Interviewer: What is the target?

Designer: A DUF4296 domain-containing protein from Bacteroidota, possibly just one domain of it. The site is mostly helical, with hydrophobic side chains among polar and acidic ones.

Interviewer: The target sequence is: MHNSIKQFALFVLLTSALLGACKKEQTIVFGVNNMGISEDKSNKTKKKNGAEYISILYTNLYQKAISPNQLYKTQNVLYSIGDQDVANEMLLSNYFNTGSIIMPSNAIMRSDIDAFVVNTFKRFYLRYPSEGEKAFLKQYISKSNAVSVEMVYTAFATSKEYQYY

The starting minibinder is: MREKLERLAERLRRRYGDRARVRISGDYVIMLAVEDDRAALIAYDAEGEEVLPARKPFPGRREKLERWFRRE

Predicted starting complex, target first:
Amino acid sequence: MHNSIKQFALFVLLTSALLGACKKEQTIVFGVNNMGISEDKSNKTKKKNGAEYISILYTNLYQKAISPNQLYKTQNVLYSIGDQDVANEMLLSNYFNTGSIIMPSNAIMRSDIDAFVVNTFKRFYLRYPSEGEKAFLKQYISKSNAVSVEMVYTAFATSKEYQYY
Amino acid sequence: MREKLERLAERLRRRYGDRARVRISGDYVIMLAVEDDRAALIAYDAEGEEVLPARKPFPGRREKLERWFRRE
């Protein structure tokens, strides 16, 4: 950060009051009413513990069970981190970057975005999207060629709804 | 075992310099490798083995992840 920026910031003190409005991290928002817990997916009341999250995510991505030895090692690393958001990001980075996970290519996603969205909801949330959820995610993917399957899957795996299976 | 972790952390800091953030957490050394807006998280045990390797930078998460390393 160059020091001349501080002098410029003195000029625009009024706009600096909205620095909290600066986007710090892009989070994919799904559906109009799916951001809150207040919606009726009430049979999802039990939060996954660390081992449950690892096992379910691994099975989802690899289509096979994680070995007890790998589960133990993974659980210990994530527990040592202490911050669940950081731990989950580490786990997802590891799985997307080091293993042969089962997922469509970006080209397949873009060849039929509607089907990709429906299949992704079924894969992670075990349900169909509402029409609002589907429309939102289709538009999000359509508006930017930078959106990848990995980005979408990461948003689902780190979403609040996924924490409660 | 603490001394092994500290030696490993120092070796990683020397090797990667400003492209890494390194923190000891429990029985592990956690490294954040950074490149532009991307970051990769790697965990090493006391023997230096990668217990959660990640070879490619993970897009879009650098600032959030760096906060955790600064909090130590």

How do they meet?

Designer: All structures and binding verdicts here come from computation, not measurement. The binder's strands and a loop cover target V77, I81 and M90, while its second helix lies against target D85, V86 and E89.

Interviewer: The first step edits the binder with Y28I, L52W and F58Y. What happens?

Designer: It ranks worse than the start. Binder Y28 originally touches target N76, V77 and S80, L52 sits among T74, V77, M90 and N94, and F58 meets E89 and S93. Tryptophan may crowd that space, but the variant has no reliable pose to check.

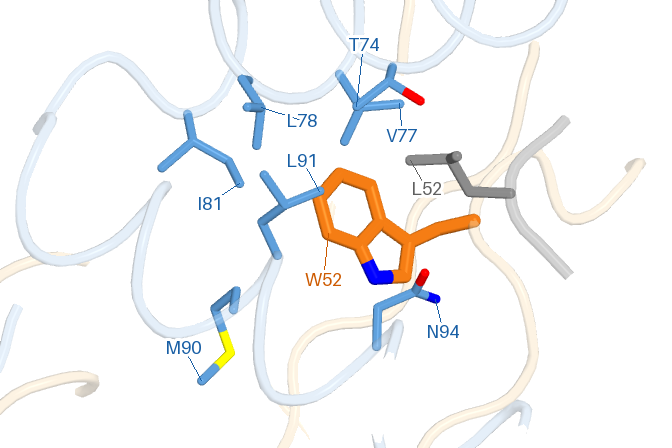
L52W near target V77, M90 and N94, with the old side chain gray, the new orange and target residues blue. Dashes in these pictures mark polar contacts in a single prediction; the text follows the consensus of the predictions, so the two can differ.

Interviewer: L52H and F58S?

Designer: This also scores below the start, with no trustworthy pose. Both loop positions become more polar, which plausibly weakens their packing.

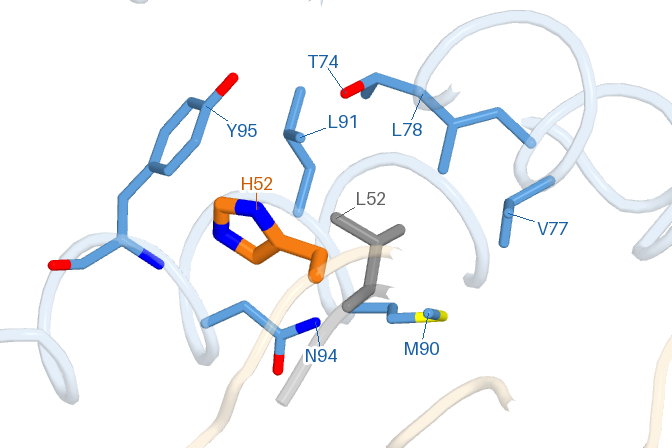
L52H near target V77, L78 and M90.

Interviewer: I30F, L41F and L52M?

Designer: The trio is predicted to bind far better and becomes the current lead. In a shifted pose, strand residue 30 expands from target I81 to V77, S80 and M90 as well, and strand residue 41 adds V86 to M90. M52 leaves T74 but reaches L78 and L91. Larger or longer nonpolar side chains seem to fill this hydrophobic patch better.

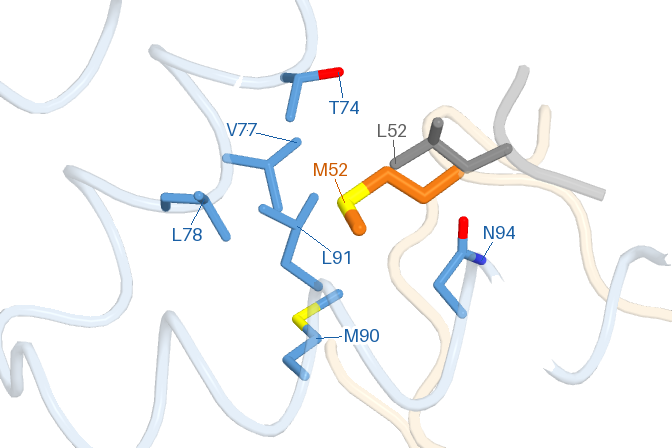
L52M among target V77, L78, M90 and L91.

Interviewer: Y28W with F30N?

Designer: That ranks worse than the current lead. Binder W28 loses target S80, and N30 only grazes V77. A small amide probably cannot replace the ring's hydrophobic coverage, though either edit could contribute.

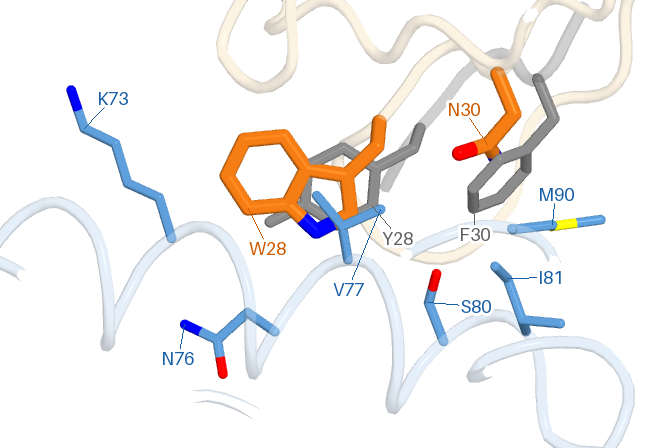
Y28W and F30N beside target V77, S80 and I81.

Interviewer: D36E and R71T?

Designer: The score is about level, so the current lead stays. Loop residue 36 has no lasting target contact either way. Helix residue 71 loses its salt bridge to target D83, apparently a dispensable one.

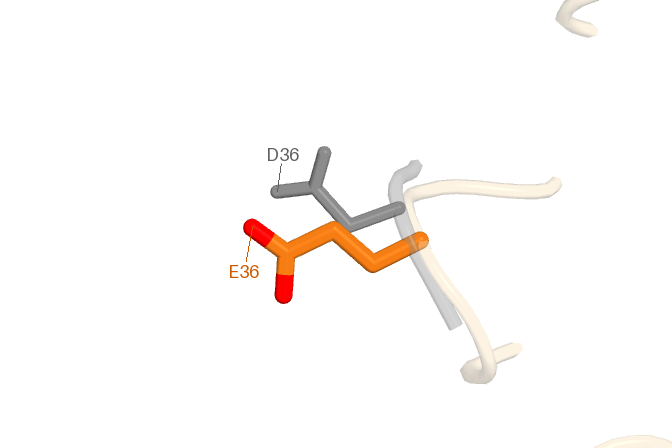
D36E, with the old binder overlaid on the new pose and no target residue close enough to draw.

Interviewer: What about F30I and F41L?

Designer: They are expected to reduce affinity. Binder I30 retains only target M90, and L41 trades V86 for E89. These reversions leave M52 in place, suggesting that the phenylalanines matter, at least as a pair.

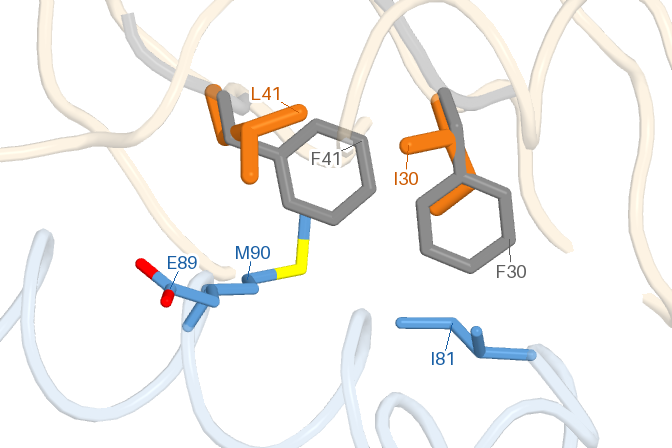
F30I and F41L near target I81, E89 and M90, with the old binder overlaid.

Interviewer: S25A and P57N?

Designer: They rank about the same and are not kept. Strand residue 25 swaps a hydrogen bond to target S80's backbone for packing against S80, perhaps an even trade. Loop residue 57 loses only a faint touch on target N97.

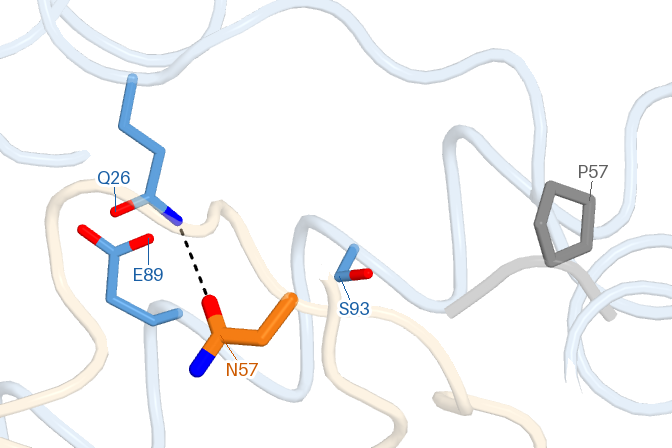
P57N near target Q26, E89 and S93, with the old binder overlaid.

Interviewer: A43K, P53R and R62E?

Designer: The variant scores far below the current lead, and its pose is uncertain. Binder A43 had skimmed target V77 and M90, P53's backbone had bonded to N94, and R62 had no stable contact. Lysine's charge beside the hydrophobic patch is one possible cause.

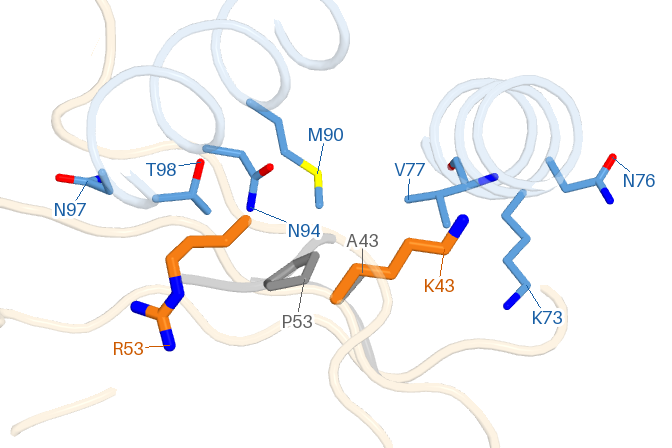
A43K and P53R placed on the earlier pose, near target V77, M90 and N94.

Interviewer: S25D and D37E?

Designer: These are far inferior by the score, leaving no dependable pose. Loop residue D37 had no regular target contact. Aspartate at 25 cannot donate serine's side-chain hydrogen bond to target S80, but alanine was tolerated, so I suspect the charge.

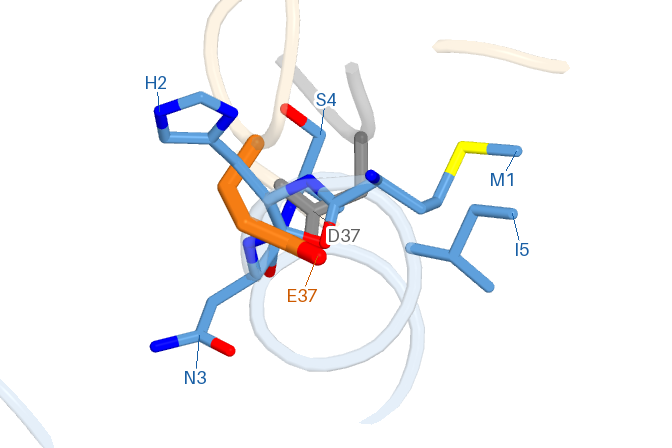
D37E placed on the earlier pose, near target M1 through I5.

Interviewer: F58L and R61A?

Designer: Together they are expected to enhance affinity, and both carry forward. Binder F58 had only brushed target N97. With the pose shifted, L58 contacts target E89, L92, S93, F96, E150 and T154, and its backbone bonds to E89. Helix residue A61 rests on E89, which arginine scarcely reached. Smaller side chains may let this region settle closer.

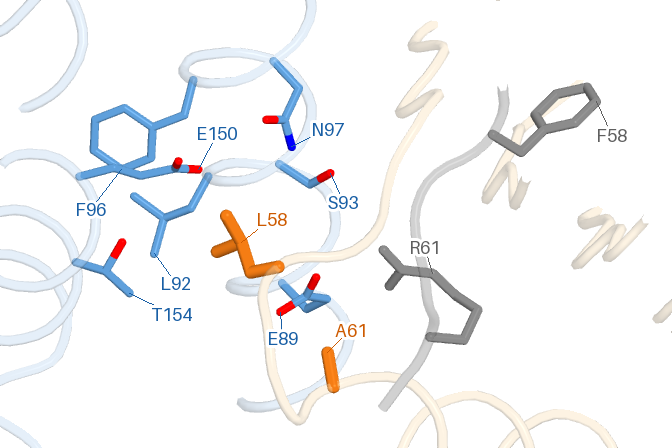
F58L and R61A near target E89, L92, F96 and T154, with the old binder overlaid.

Interviewer: P57E and W68L?

Designer: That pair is predicted to bind far worse. Helix residue W68 packs against target I81 and V86 and hydrogen-bonds to I81's backbone. Leucine lacks the ring NH and keeps only V86. Binder 57 loses just glancing contacts, so the tryptophan is the likelier explanation.

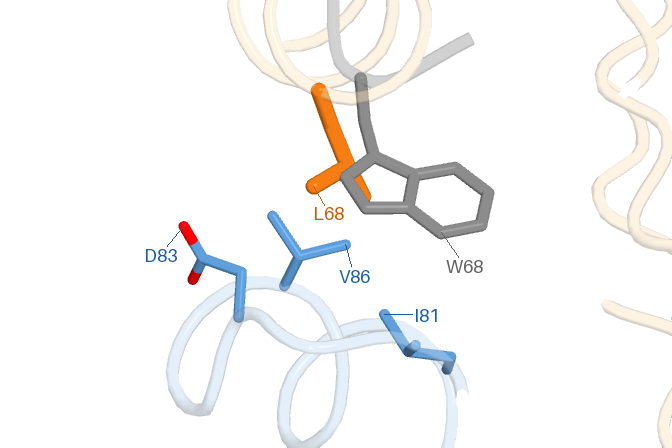
W68L beside target I81, D83 and V86.

Interviewer: S25D, F30W and P59N?

Designer: They rank far worse, without a credible pose. Binder P59 had no persistent contact. Tryptophan might overfill F30's place against target V77, S80, I81 and M90, but aspartate at 25 is again a suspect.

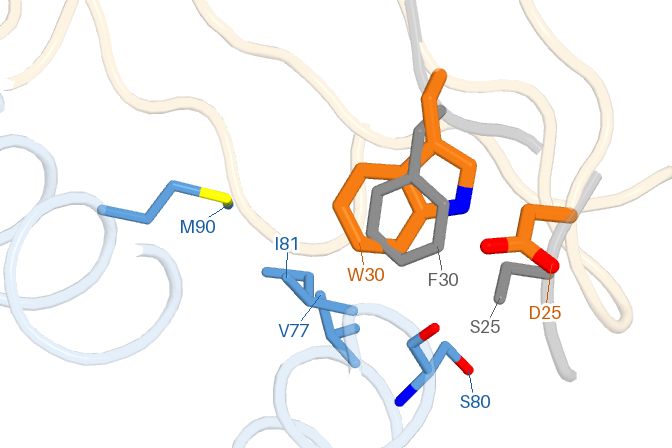
F30W and S25D near target V77, S80, I81 and M90.

Interviewer: P57I and L65I?

Designer: This version is superior by the score and takes over as the current lead. Binder I57 just brushes target S93, while helix residue 65 leaves E89 and grazes V86. As the pose moves, binder F41 gains target I81 and K64 gains D85, but L58 loses E89. The edited residues' own contacts don't explain the improvement.

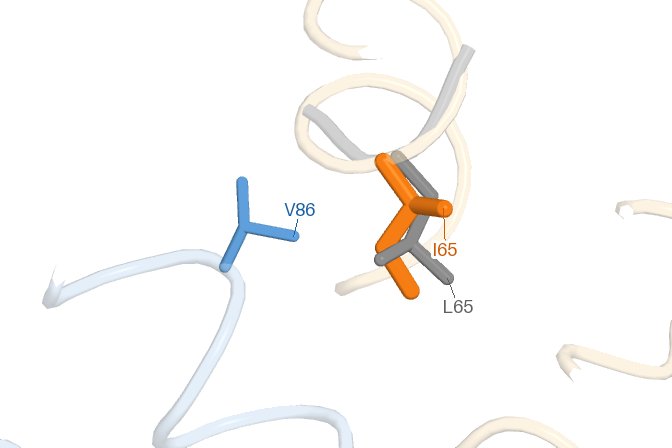
L65I beside target V86, with the old binder overlaid.

Interviewer: R21K and P53V?

Designer: The ranking hardly moves, so neither is kept. Strand residue 21 still has no firm contact. Binder V53 keeps the backbone bond to target N94 and adds one to N97, but lost packing elsewhere, including F30 against target M90, may offset that.

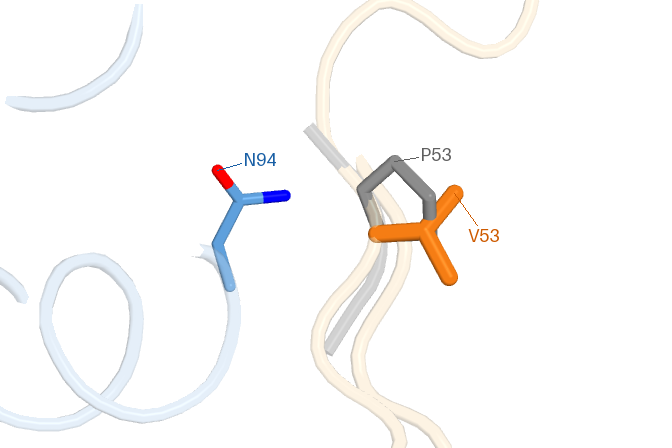
P53V beside target N94.

Interviewer: F30L and I57L?

Designer: These score below the current lead. Binder L30 holds only target I81, while residue 57 remains peripheral. Leucine is hydrophobic but seems too small to span the patch.

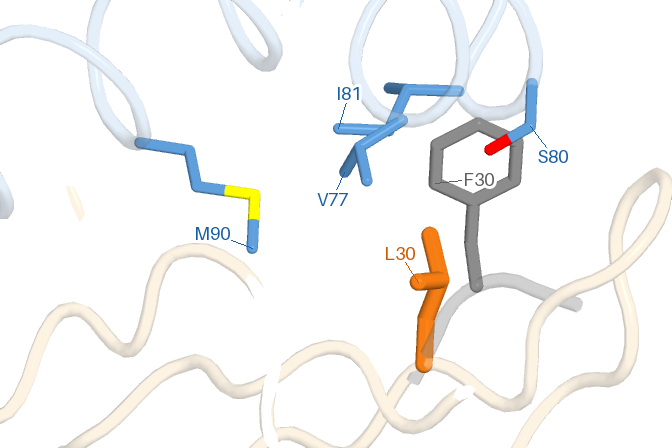
F30L against target V77, S80, I81 and M90.

Interviewer: F30I and F41I?

Designer: Predicted affinity is greatly reduced. Binder I30 has no sustained contact, and I41 keeps target M90 but loses I81 and V86. Short, branched side chains probably leave the hydrophobic centre underfilled.

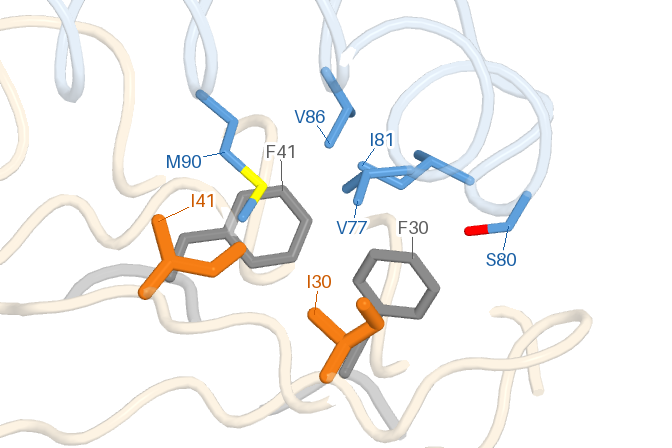
F30I and F41I facing target V77, I81, V86 and M90.

Interviewer: D45N and G60E?

Designer: They score much like the current lead, which stands. Both are in loops: 45 makes no steady contact, and 60 exchanges a light touch on target V29 for one on M151.

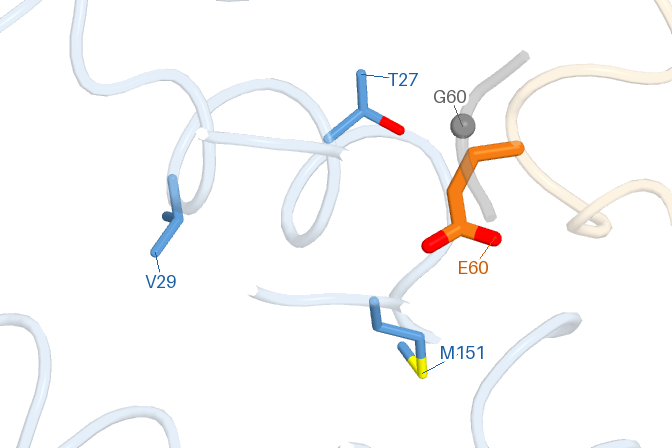
G60E near target T27, V29 and M151.

Interviewer: M52L, P59Q and K64L?

Designer: Again the score is essentially unchanged. Binder L52 touches the same target residues as methionine, and 59 stays uninvolved. Helix residue 64 loses its salt bridge to target E89 but still packs against D85 and V86, so its charge appears optional.

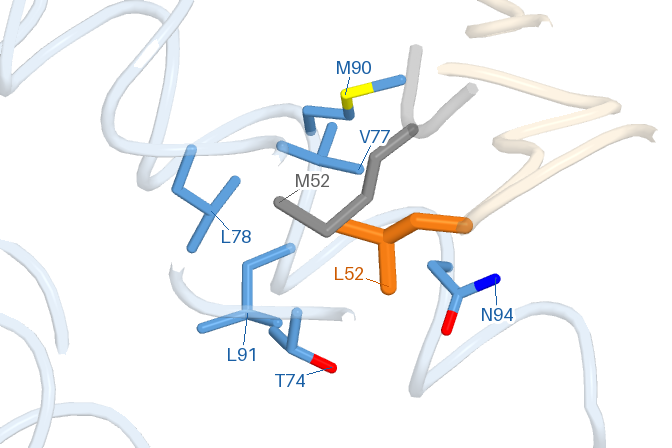
M52L among target V77, L78, M90 and L91.

Interviewer: Which design is best overall?

Designer: The one carrying I30F, L41F, L52M, P57I, F58L, R61A and L65I. It ranks far better than the start, with a confidently predicted interface.

Its sequence is: MREKLERLAERLRRRYGDRARVRISGDYVFMLAVEDDRAAFIAYDAEGEEVMPARKILPGAREKIERWFRRE

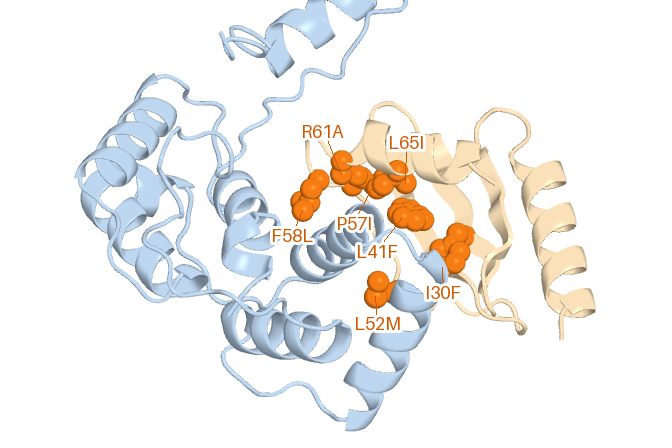
The final complex, with the target pale blue, the binder pale orange and side chains changed from the start as orange spheres.

Interviewer: So what does this target want?

Designer: The predictions favor broad nonpolar coverage of target V77, I81, V86 and M90. That means phenylalanines at binder 30 and 41, methionine or leucine at 52, and tryptophan at 68, which also bonds to target I81's backbone. Binder Y28 covers the edge at target N76 and S80. Leucine at 58 with alanine at 61 is favored, as are isoleucines at 57 and 65 together, while the salt bridges from 64 and 71 look expendable.

The predictions discourage shrinking 30, 41 or 68, aspartate at 25 and, more tentatively, lysine at 43 or tryptophan or histidine at 52. Every edit came with others, so these individual preferences remain inferences.